# Fitting a nanobody to a CGNR zinc finger protein

The starting design was a nanobody whose CDR2 and CDR3 loops sat against the end of a helix and the glycine-rich loop after it. Its target was a zinc finger CGNR domain-containing protein from Alphaproteobacteria.

Target sequence: MSLPPPLAPPGIVVPAPRDDLCLDFANTRYWRGSDPATETLNAPADLIDWAASAGADPMLTAALRRRWEEDPEGAVRAFERTVREREAIYGVFAALAAGGGPAEDDLEALNVALARAPARGRLAARDGRFAWQIAAPLALETILAPIFWSAGDLLTGTRLGRVRQCANPQCRWLFLDDSKSANRRWCAMSQCGNRAKAHRHYMRRKQQAEDRNEQTATDPL

Starting nanobody: QVQLQESGGGLVQAGGSLRLSCTTSGFTISKYGMSWFRQAPGEEREFVGEIGAYGAPSRYADSVKGRFTISRDNAKNTFYLQMNSLKTEDTAVYYCARRKKGSTGFGEEDYDPWGQGTQVTVSS

Modelled complex:
């Protein structure tokens, strides 16, 4: 008769995500009716910073930052994959908000991302709340897990019919309509206006950077 | 083979009602947005309304809100356009159409396939 296994060492405890976390991630590229849209994730460090601001465990973000400093090419590959996963999430929910079904490739990309995320197979209690215990966390996969869990939970839950895309054709922000009437067509007017201003600033910065690169390329010695 | 066929068109007096049907085959209608469009002579096809995929809510053009209702019978692979309080401006050929997966717009290019159309004529 073998002894029972020891209690698992304390792993990372990950709270259940809010329903719209995946939409916040999708919206890290915004003003999508414009060409180009505003992109806020331009390098691997931006992804880590965004994840931290979204509530990722500081121990995991610190570990990932160190790992990516040691392996910059691996960081770029993981970052680019994660950006493609973001675009698949956006495509799924934008199609559903329009009243259609998602493209098969977008849904498959989300399925692959969910398969890479840690399984929600073990509960723990912390500070009077239940959360998911991840016994041997890989930093990036555990940081991203709440995003993909949110997408899966939103797709399988009762609030899917409340996902909207802002009717302003330049904005195209994804949001959950929590209003009583369940008929919002627009994101928040003040936020939509603030994003328009931010996009104009982004376009000016992008043009200035392109002008400097062209100047440098044409002044060789 | 994916097919759509409209029926139920005809002549009706202004203020009357009419119910159009779109019978489908070759796909599961609840997985797709299913739409009605209309086209009057010499005009482009105009979006009328759509019943959403995966339980998403229906939506309607402003010109028909409150008068037209779209419903679906998944067991019969059929969806319907109930038209009430009809006006002479509603005279058109009505088409049913299936939304392409992944599309986000409401133009003709966002739908495939289309039915062949059914004439609705509203007399004053």
């Amino acid at each position: 008769m073998s002894l029972p296994p020891p209690l698992a060492p304390p792993g990372i405890v990950v709270p259940a995500p809010r329903d719209d976390l995946c939409l916040d991630f999708a919206n890290t590229r915004y003003w999508r009716g414009s060409d180009p849209a505003t992109e806020t994730l331009n390098a691997p460090a931006d992804l880590i910073d965004w994840a931290a601001s979204a509530g990722a465990d500081p121990m995991l973000t610190a570990a990932l930052r160190r790992r990516w400093e040691e392996d910059p090419e691996g960081a770029v590959r993981a970052f680019e994959r994660t950006v493609r996963e973001r675009e698949a999430i956006y495509g799924v929910f934008a199609a559903l908000a329009a009243g259609g079904g998602p493209a098969e490739d977008d849904l498959e990309a989300l399925n692959v991302a969910l398969a890479r995320a840690p399984a929600r197979g073990r509960l723990a209690a912390r500070d009077g709340r239940f959360a998911w215990q991840i016994a041997a966390p890989l930093a990036l996969e555990t940081i991203l897990a709440p995003i993909f869990w949110s997408a899966g939970d939103l797709l399988t839950g009762t609030r899917l019919g409340r996902v909207r895309q802002c009717a302003n054709p330049q904005c195209r922000w994804l949001f959950l309509d929590d209003s009583k009437s369940a008929n919002r067509r627009w994101c928040a007017m003040s936020q939509c206006g603030n994003r328009a201003k931010a996009h104009r600033h982004y376009m000016r910065r992008k043009q200035q950077a392109e002008d400097r690169n062209e100047q440098t390329a044409t002044d060789p010695l | 083979q994916v097919q759509l066929q409209e029926s139920g068109g005809g002549l009706v007096q202004a203020g009357g009602s009419l119910r159009l049907s779109c019978t489908t085959s070759g796909f599961t209608i609840s997985k797709y947005g299913m739409s009605w469009f209309r086209q009057a002579p010499g005009e482009e096809r105009e979006f009328v309304g759509e019943i959403g995929a995966y339980g998403a809510p229906s939506r309607y053009a402003d010109s028909v809100k409150g008068r037209f209702t779209i419903s679906r019978d998944n067991a019969k692979n059929t969806f319907y356009l109930q038209m009430n309080s009809l006006k002479t401006e509603d005279t058109a050929v009505y088409y049913c159409a299936r939304r392409k997966k992944g599309s986000t717009g409401f133009g003709e290019e966002d739908y495939d396939p289309w039915g062949q159309g059914t004439q609705v004529t509203v007399s004053s």

With each chain numbered sequentially, binder A53 and G102 made backbone-to-backbone hydrogen bonds with target G99 and G101, respectively. Binder Y54 lay against target L96 and G101, and binder T104 against target A94. All structures and binding changes here came from computational prediction, not measurement.

## Round 1: R99→L

R99→L, in CDR3, came out far behind the starting design in the prediction. Arginine had rested against target G100, but with the shorter, uncharged leucine the nanobody could not be placed reliably.

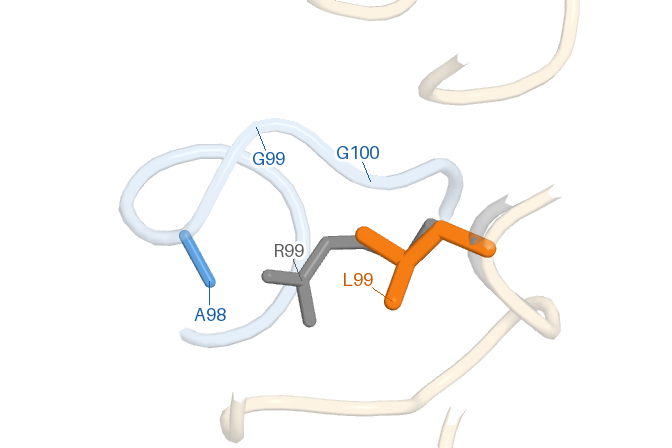
R99→L near target A98, G99 and G100, with the old side chain gray, the new one orange and target residues blue. Dashes in these pictures mark polar contacts in a single prediction; the discussion ignores those that don't recur across predictions.

## Round 2: R99→W

R99→W was predicted to weaken binding greatly. With a rigid aromatic ring replacing the arginine beside target G100, no dependable pose emerged. Neither hydrophobic replacement had worked, so arginine stayed.

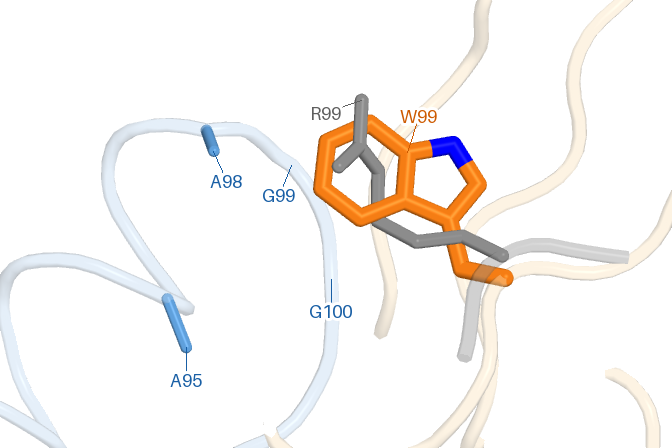
R99→W, laid onto the earlier pose, near target A95 and A98–G100.

## Round 3: G52→A/Y54→H

The CDR2 variant G52→A/Y54→H was predicted to bind far worse and was dropped. Glycine had grazed target G99, while tyrosine had covered target L96 and G101. Crowding by the added methyl or loss of the larger ring could have been responsible, but the new pose was too uncertain to tell.

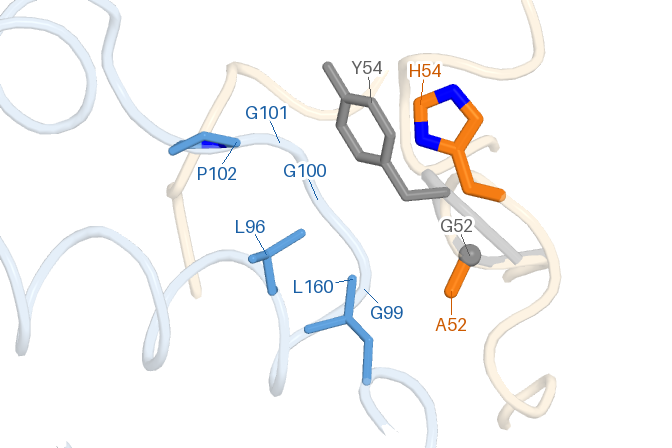
G52→A/Y54→H, laid onto the earlier pose, near target L96, G99–P102 and L160.

## Round 4: R99→K/K101→P

R99→K/K101→P came out ahead in the prediction and became the working design. Where arginine had leaned on target G100, lysine donated a hydrogen bond to the backbone of target A98. Helix ends like this expose carbonyl oxygens, which may suit a positive side chain.

Binder position 101 lost a salt bridge to target E104, and its proline only brushed target G101, P102 and A103. Proline may have stiffened CDR3, but neither change could be credited alone.

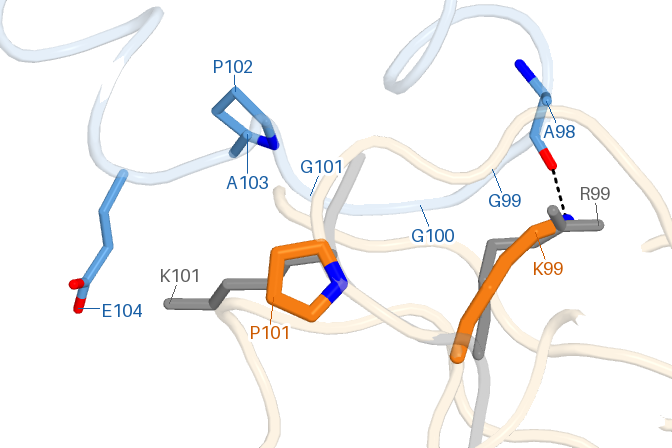
R99→K/K101→P beside target residues A98 through E104.

## Round 5: A53→N

With A53→N, predicted binding weakened, so alanine stayed. It had hydrogen-bonded through its backbone to target G99 and nestled against target G100, whereas asparagine merely skimmed both. Binder R59 also lost contact with target A98. The larger polar group probably fitted this close approach poorly.

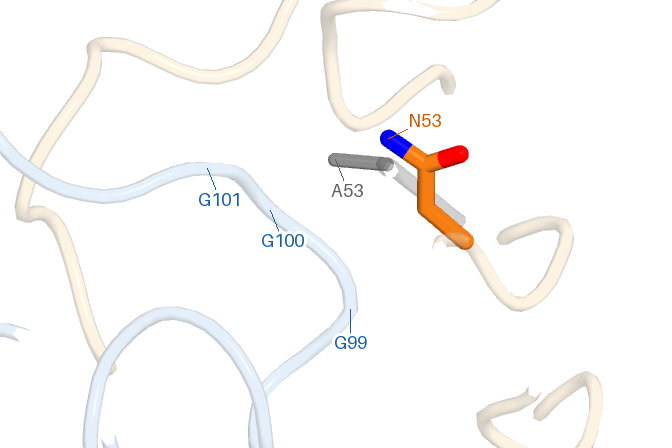
A53→N beside target G99, G100 and G101.

## Round 6: G102→Y

G102→Y fell far behind the working design in the prediction. Glycine had supplied the backbone hydrogen bond to target G101, and tyrosine left the complex without a convincing arrangement. CDR3 may have needed glycine's small size or unusual backbone angles here.

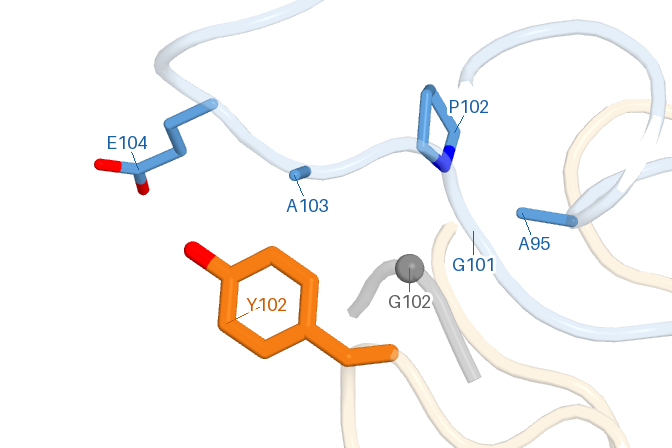
G102→Y near target A95 and G101–E104.

## Round 7: P101→L/G102→F

Predicted binding was far worse with P101→L/G102→F, which was set aside. The pair replaced a lightly touching proline and the glycine bonded to target G101, and gave no trustworthy pose. A ring at binder position 102 was again a plausible cause, though leucine may have contributed.

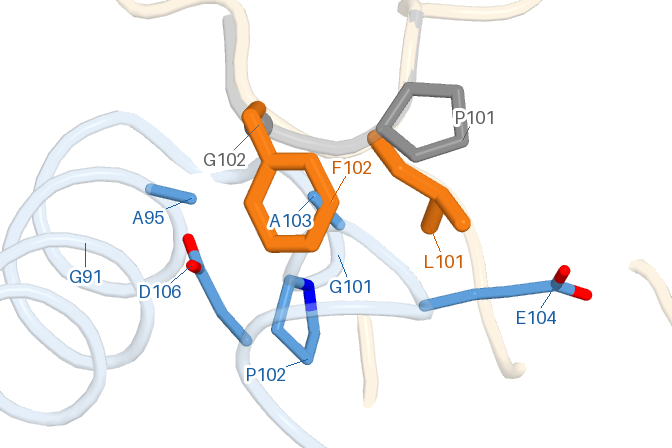
P101→L/G102→F, laid onto the earlier pose, near target A95 and G101–E104.

## Round 8: A56→T

A56→T, in CDR2, was predicted to strengthen binding and was carried forward. Alanine had scarcely reached target L96, while threonine settled against target L160 on another helix. Its branched side chain probably offered that leucine more nonpolar surface.

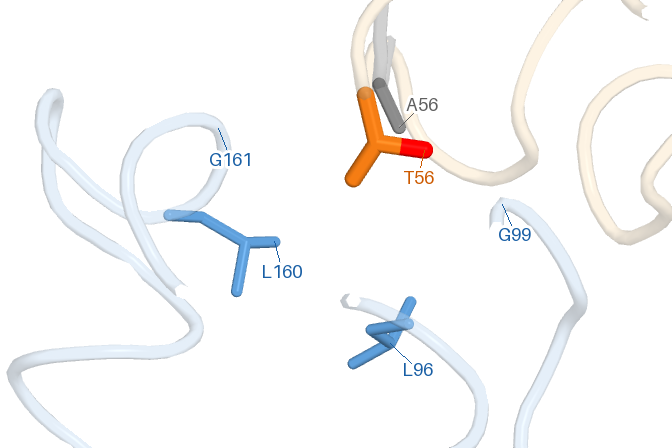
A56→T near target L96, G99, L160 and G161.

## Round 9: Y32→T

The CDR1 change Y32→T came out behind in the prediction. Tyrosine had lightly touched target G99, and threonine brushed target G99 and G101, while binder T104 gained a hydrogen bond to target R172. These contacts did not explain the decline, and tyrosine stayed.

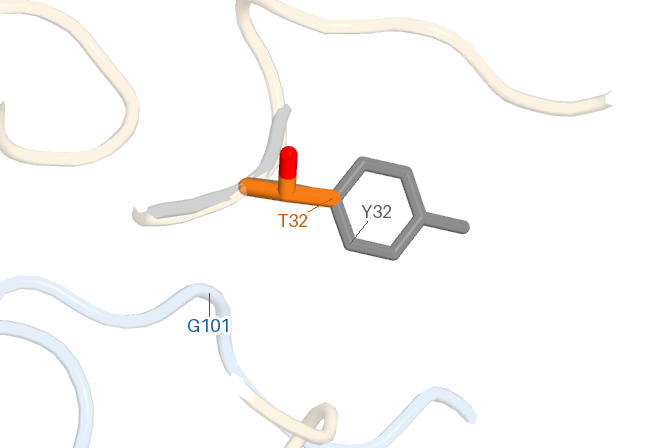
Y32→T near target G101.

## Round 10: K99→P

K99→P sharply weakened predicted binding. Lysine had bonded to the backbone of target A98 and lain against target G100, but the proline variant had no reliable placement. Proline cannot donate that hydrogen bond, and it may also have distorted the base of CDR3.

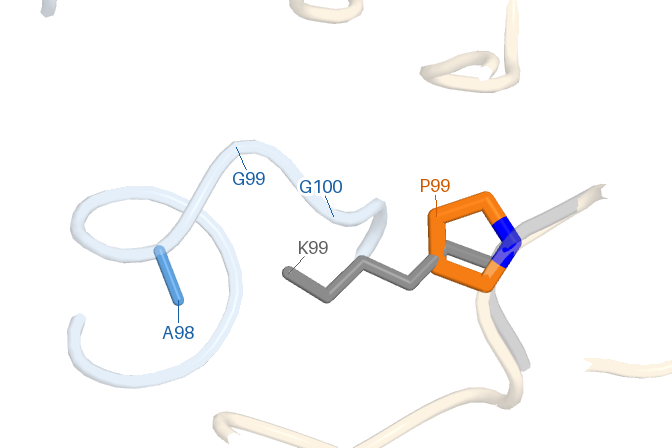
K99→P, laid onto the earlier pose, near target A98–G100.

## Round 11: T56→G/P101→S

The variant T56→G/P101→S was predicted to bind worse and was not kept. Glycine gave up threonine's contact with target L160, while serine retained proline's faint contacts with target G101, P102 and A103. The lost packing seemed the likelier cause, although a looser CDR3 could also have mattered.

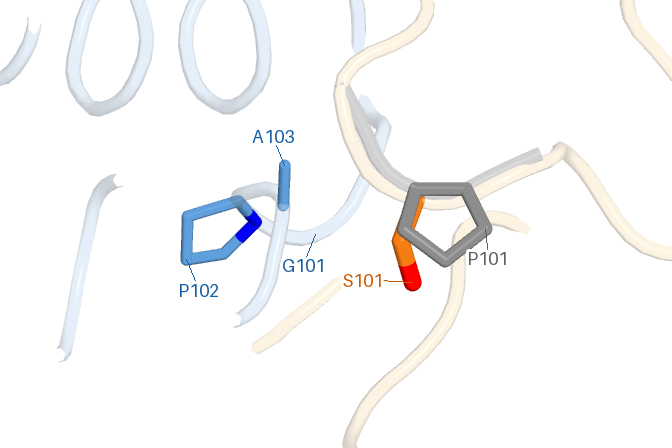
P101→S beside target G101, P102 and A103.

## Round 12: E50→L

E50→L came out ahead in the prediction and joined the working design. This CDR2 glutamate had only grazed target A98 and G99, whereas leucine fitted against G99. Meanwhile, binder K99 traded its hydrogen bond to target A98 for packing against that residue. A nonpolar side chain probably suited this uncharged patch better than a carboxylate, which is costly to shield from water.

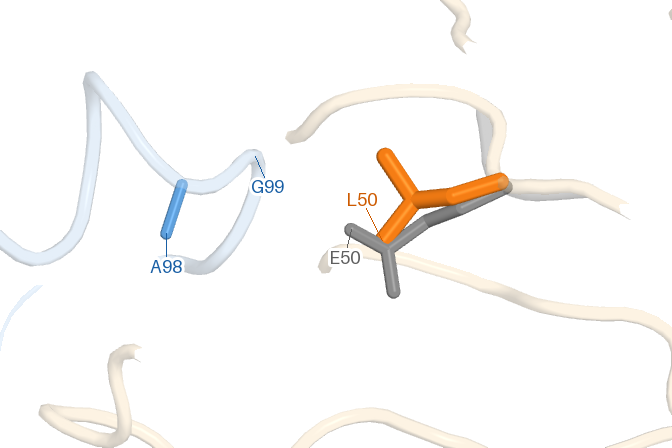
E50→L beside target A98 and G99.

## Round 13: L50→T

L50→T was predicted to weaken binding, so leucine remained. Threonine lost the contact with target G99 and made no lasting replacement. Leucine's reach and nonpolar bulk apparently mattered, beyond simply being uncharged.

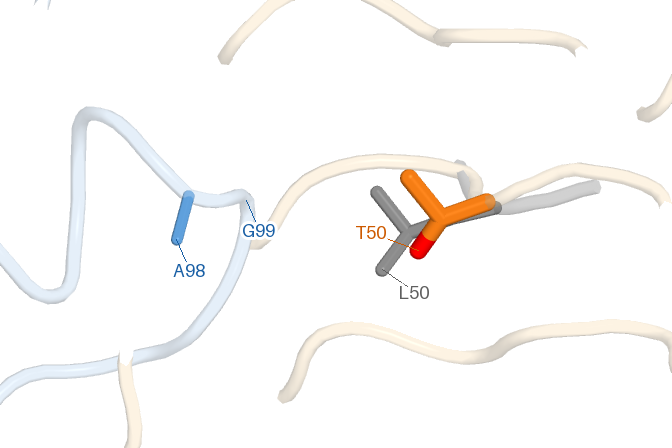
L50→T near target A98 and G99.

## Round 14: Y32→L

The prediction put Y32→L behind the working design. Tyrosine's glancing contacts with target G99 and G101 disappeared. Binder K99 gained contact with target G99, but binder Y54 and T56 parted from target P102 and L160, respectively. Since threonine had also fallen behind here, tyrosine may have helped position the neighboring loops.

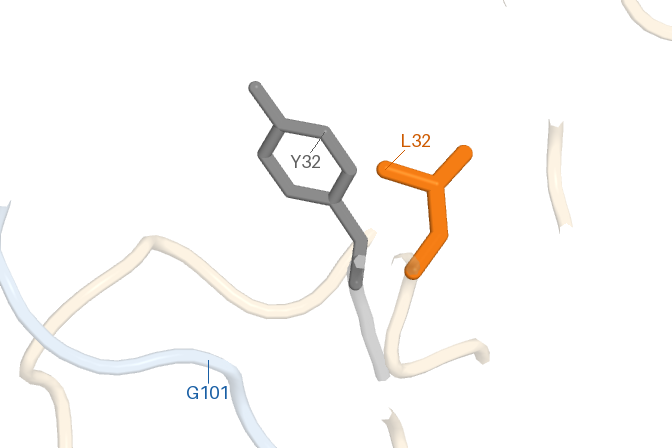
Y32→L near target G101.

## Round 15: K99→L/S103→D

K99→L/S103→D was predicted to bind far worse and was discarded. Leucine kept lysine's contact with target G100 but not A98. Serine had skimmed target A95 and A98, and aspartate reached only A95. Binder R59 shifted its hydrogen bond from the backbone of target A97 to that of A98, and binder F106 lost its packing on target A98. Removing a positive charge and adding a negative one may have suited the helix end poorly, but the two effects were not separated.

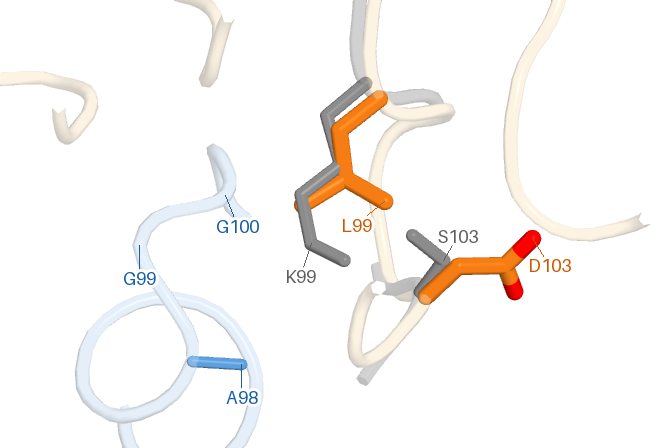
K99→L/S103→D near target A98, G99 and G100.

## The final design: E50→L/A56→T/R99→K/K101→P

The best design overall combined the changes from rounds 4, 8 and 12. It was predicted to bind far better than the start, with a confidently modelled interface.

Final nanobody: QVQLQESGGGLVQAGGSLRLSCTTSGFTISKYGMSWFRQAPGEEREFVGLIGAYGTPSRYADSVKGRFTISRDNAKNTFYLQMNSLKTEDTAVYYCARKKPGSTGFGEEDYDPWGQGTQVTVSS

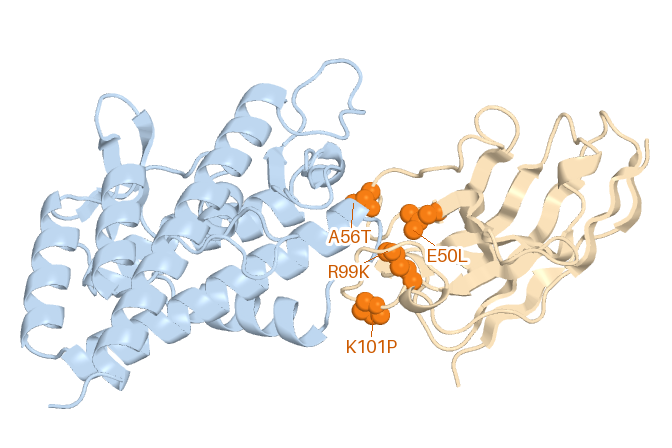
The whole final complex, with the target pale blue, the binder pale orange and side chains that differ from the start as orange spheres.

## What this target wanted from a binder

The predictions favored a close fit to the target's glycine-rich loop, with small residues, A53 and G102, making the binder's backbone hydrogen bonds. Around them, binder L50 met target G99, Y54 covered target L96 and P102, and T56 and P57 reached target L160 and G161. At the helix end, binder R59 bonded to the backbone of target A97, T104 rested on target A94, and R59, K99 and F106 gathered around target A98.

Among the side chains tried, the predictions preferred a sizeable nonpolar one at binder position 50, threonine at 56, tyrosine at 32, and a long, flexible, positive one at 99, where lysine came paired with proline at 101. They argued against aromatic bulk at 102, asparagine at 53, trimming the side chains at 50 or 56, and leucine, tryptophan or proline at 99.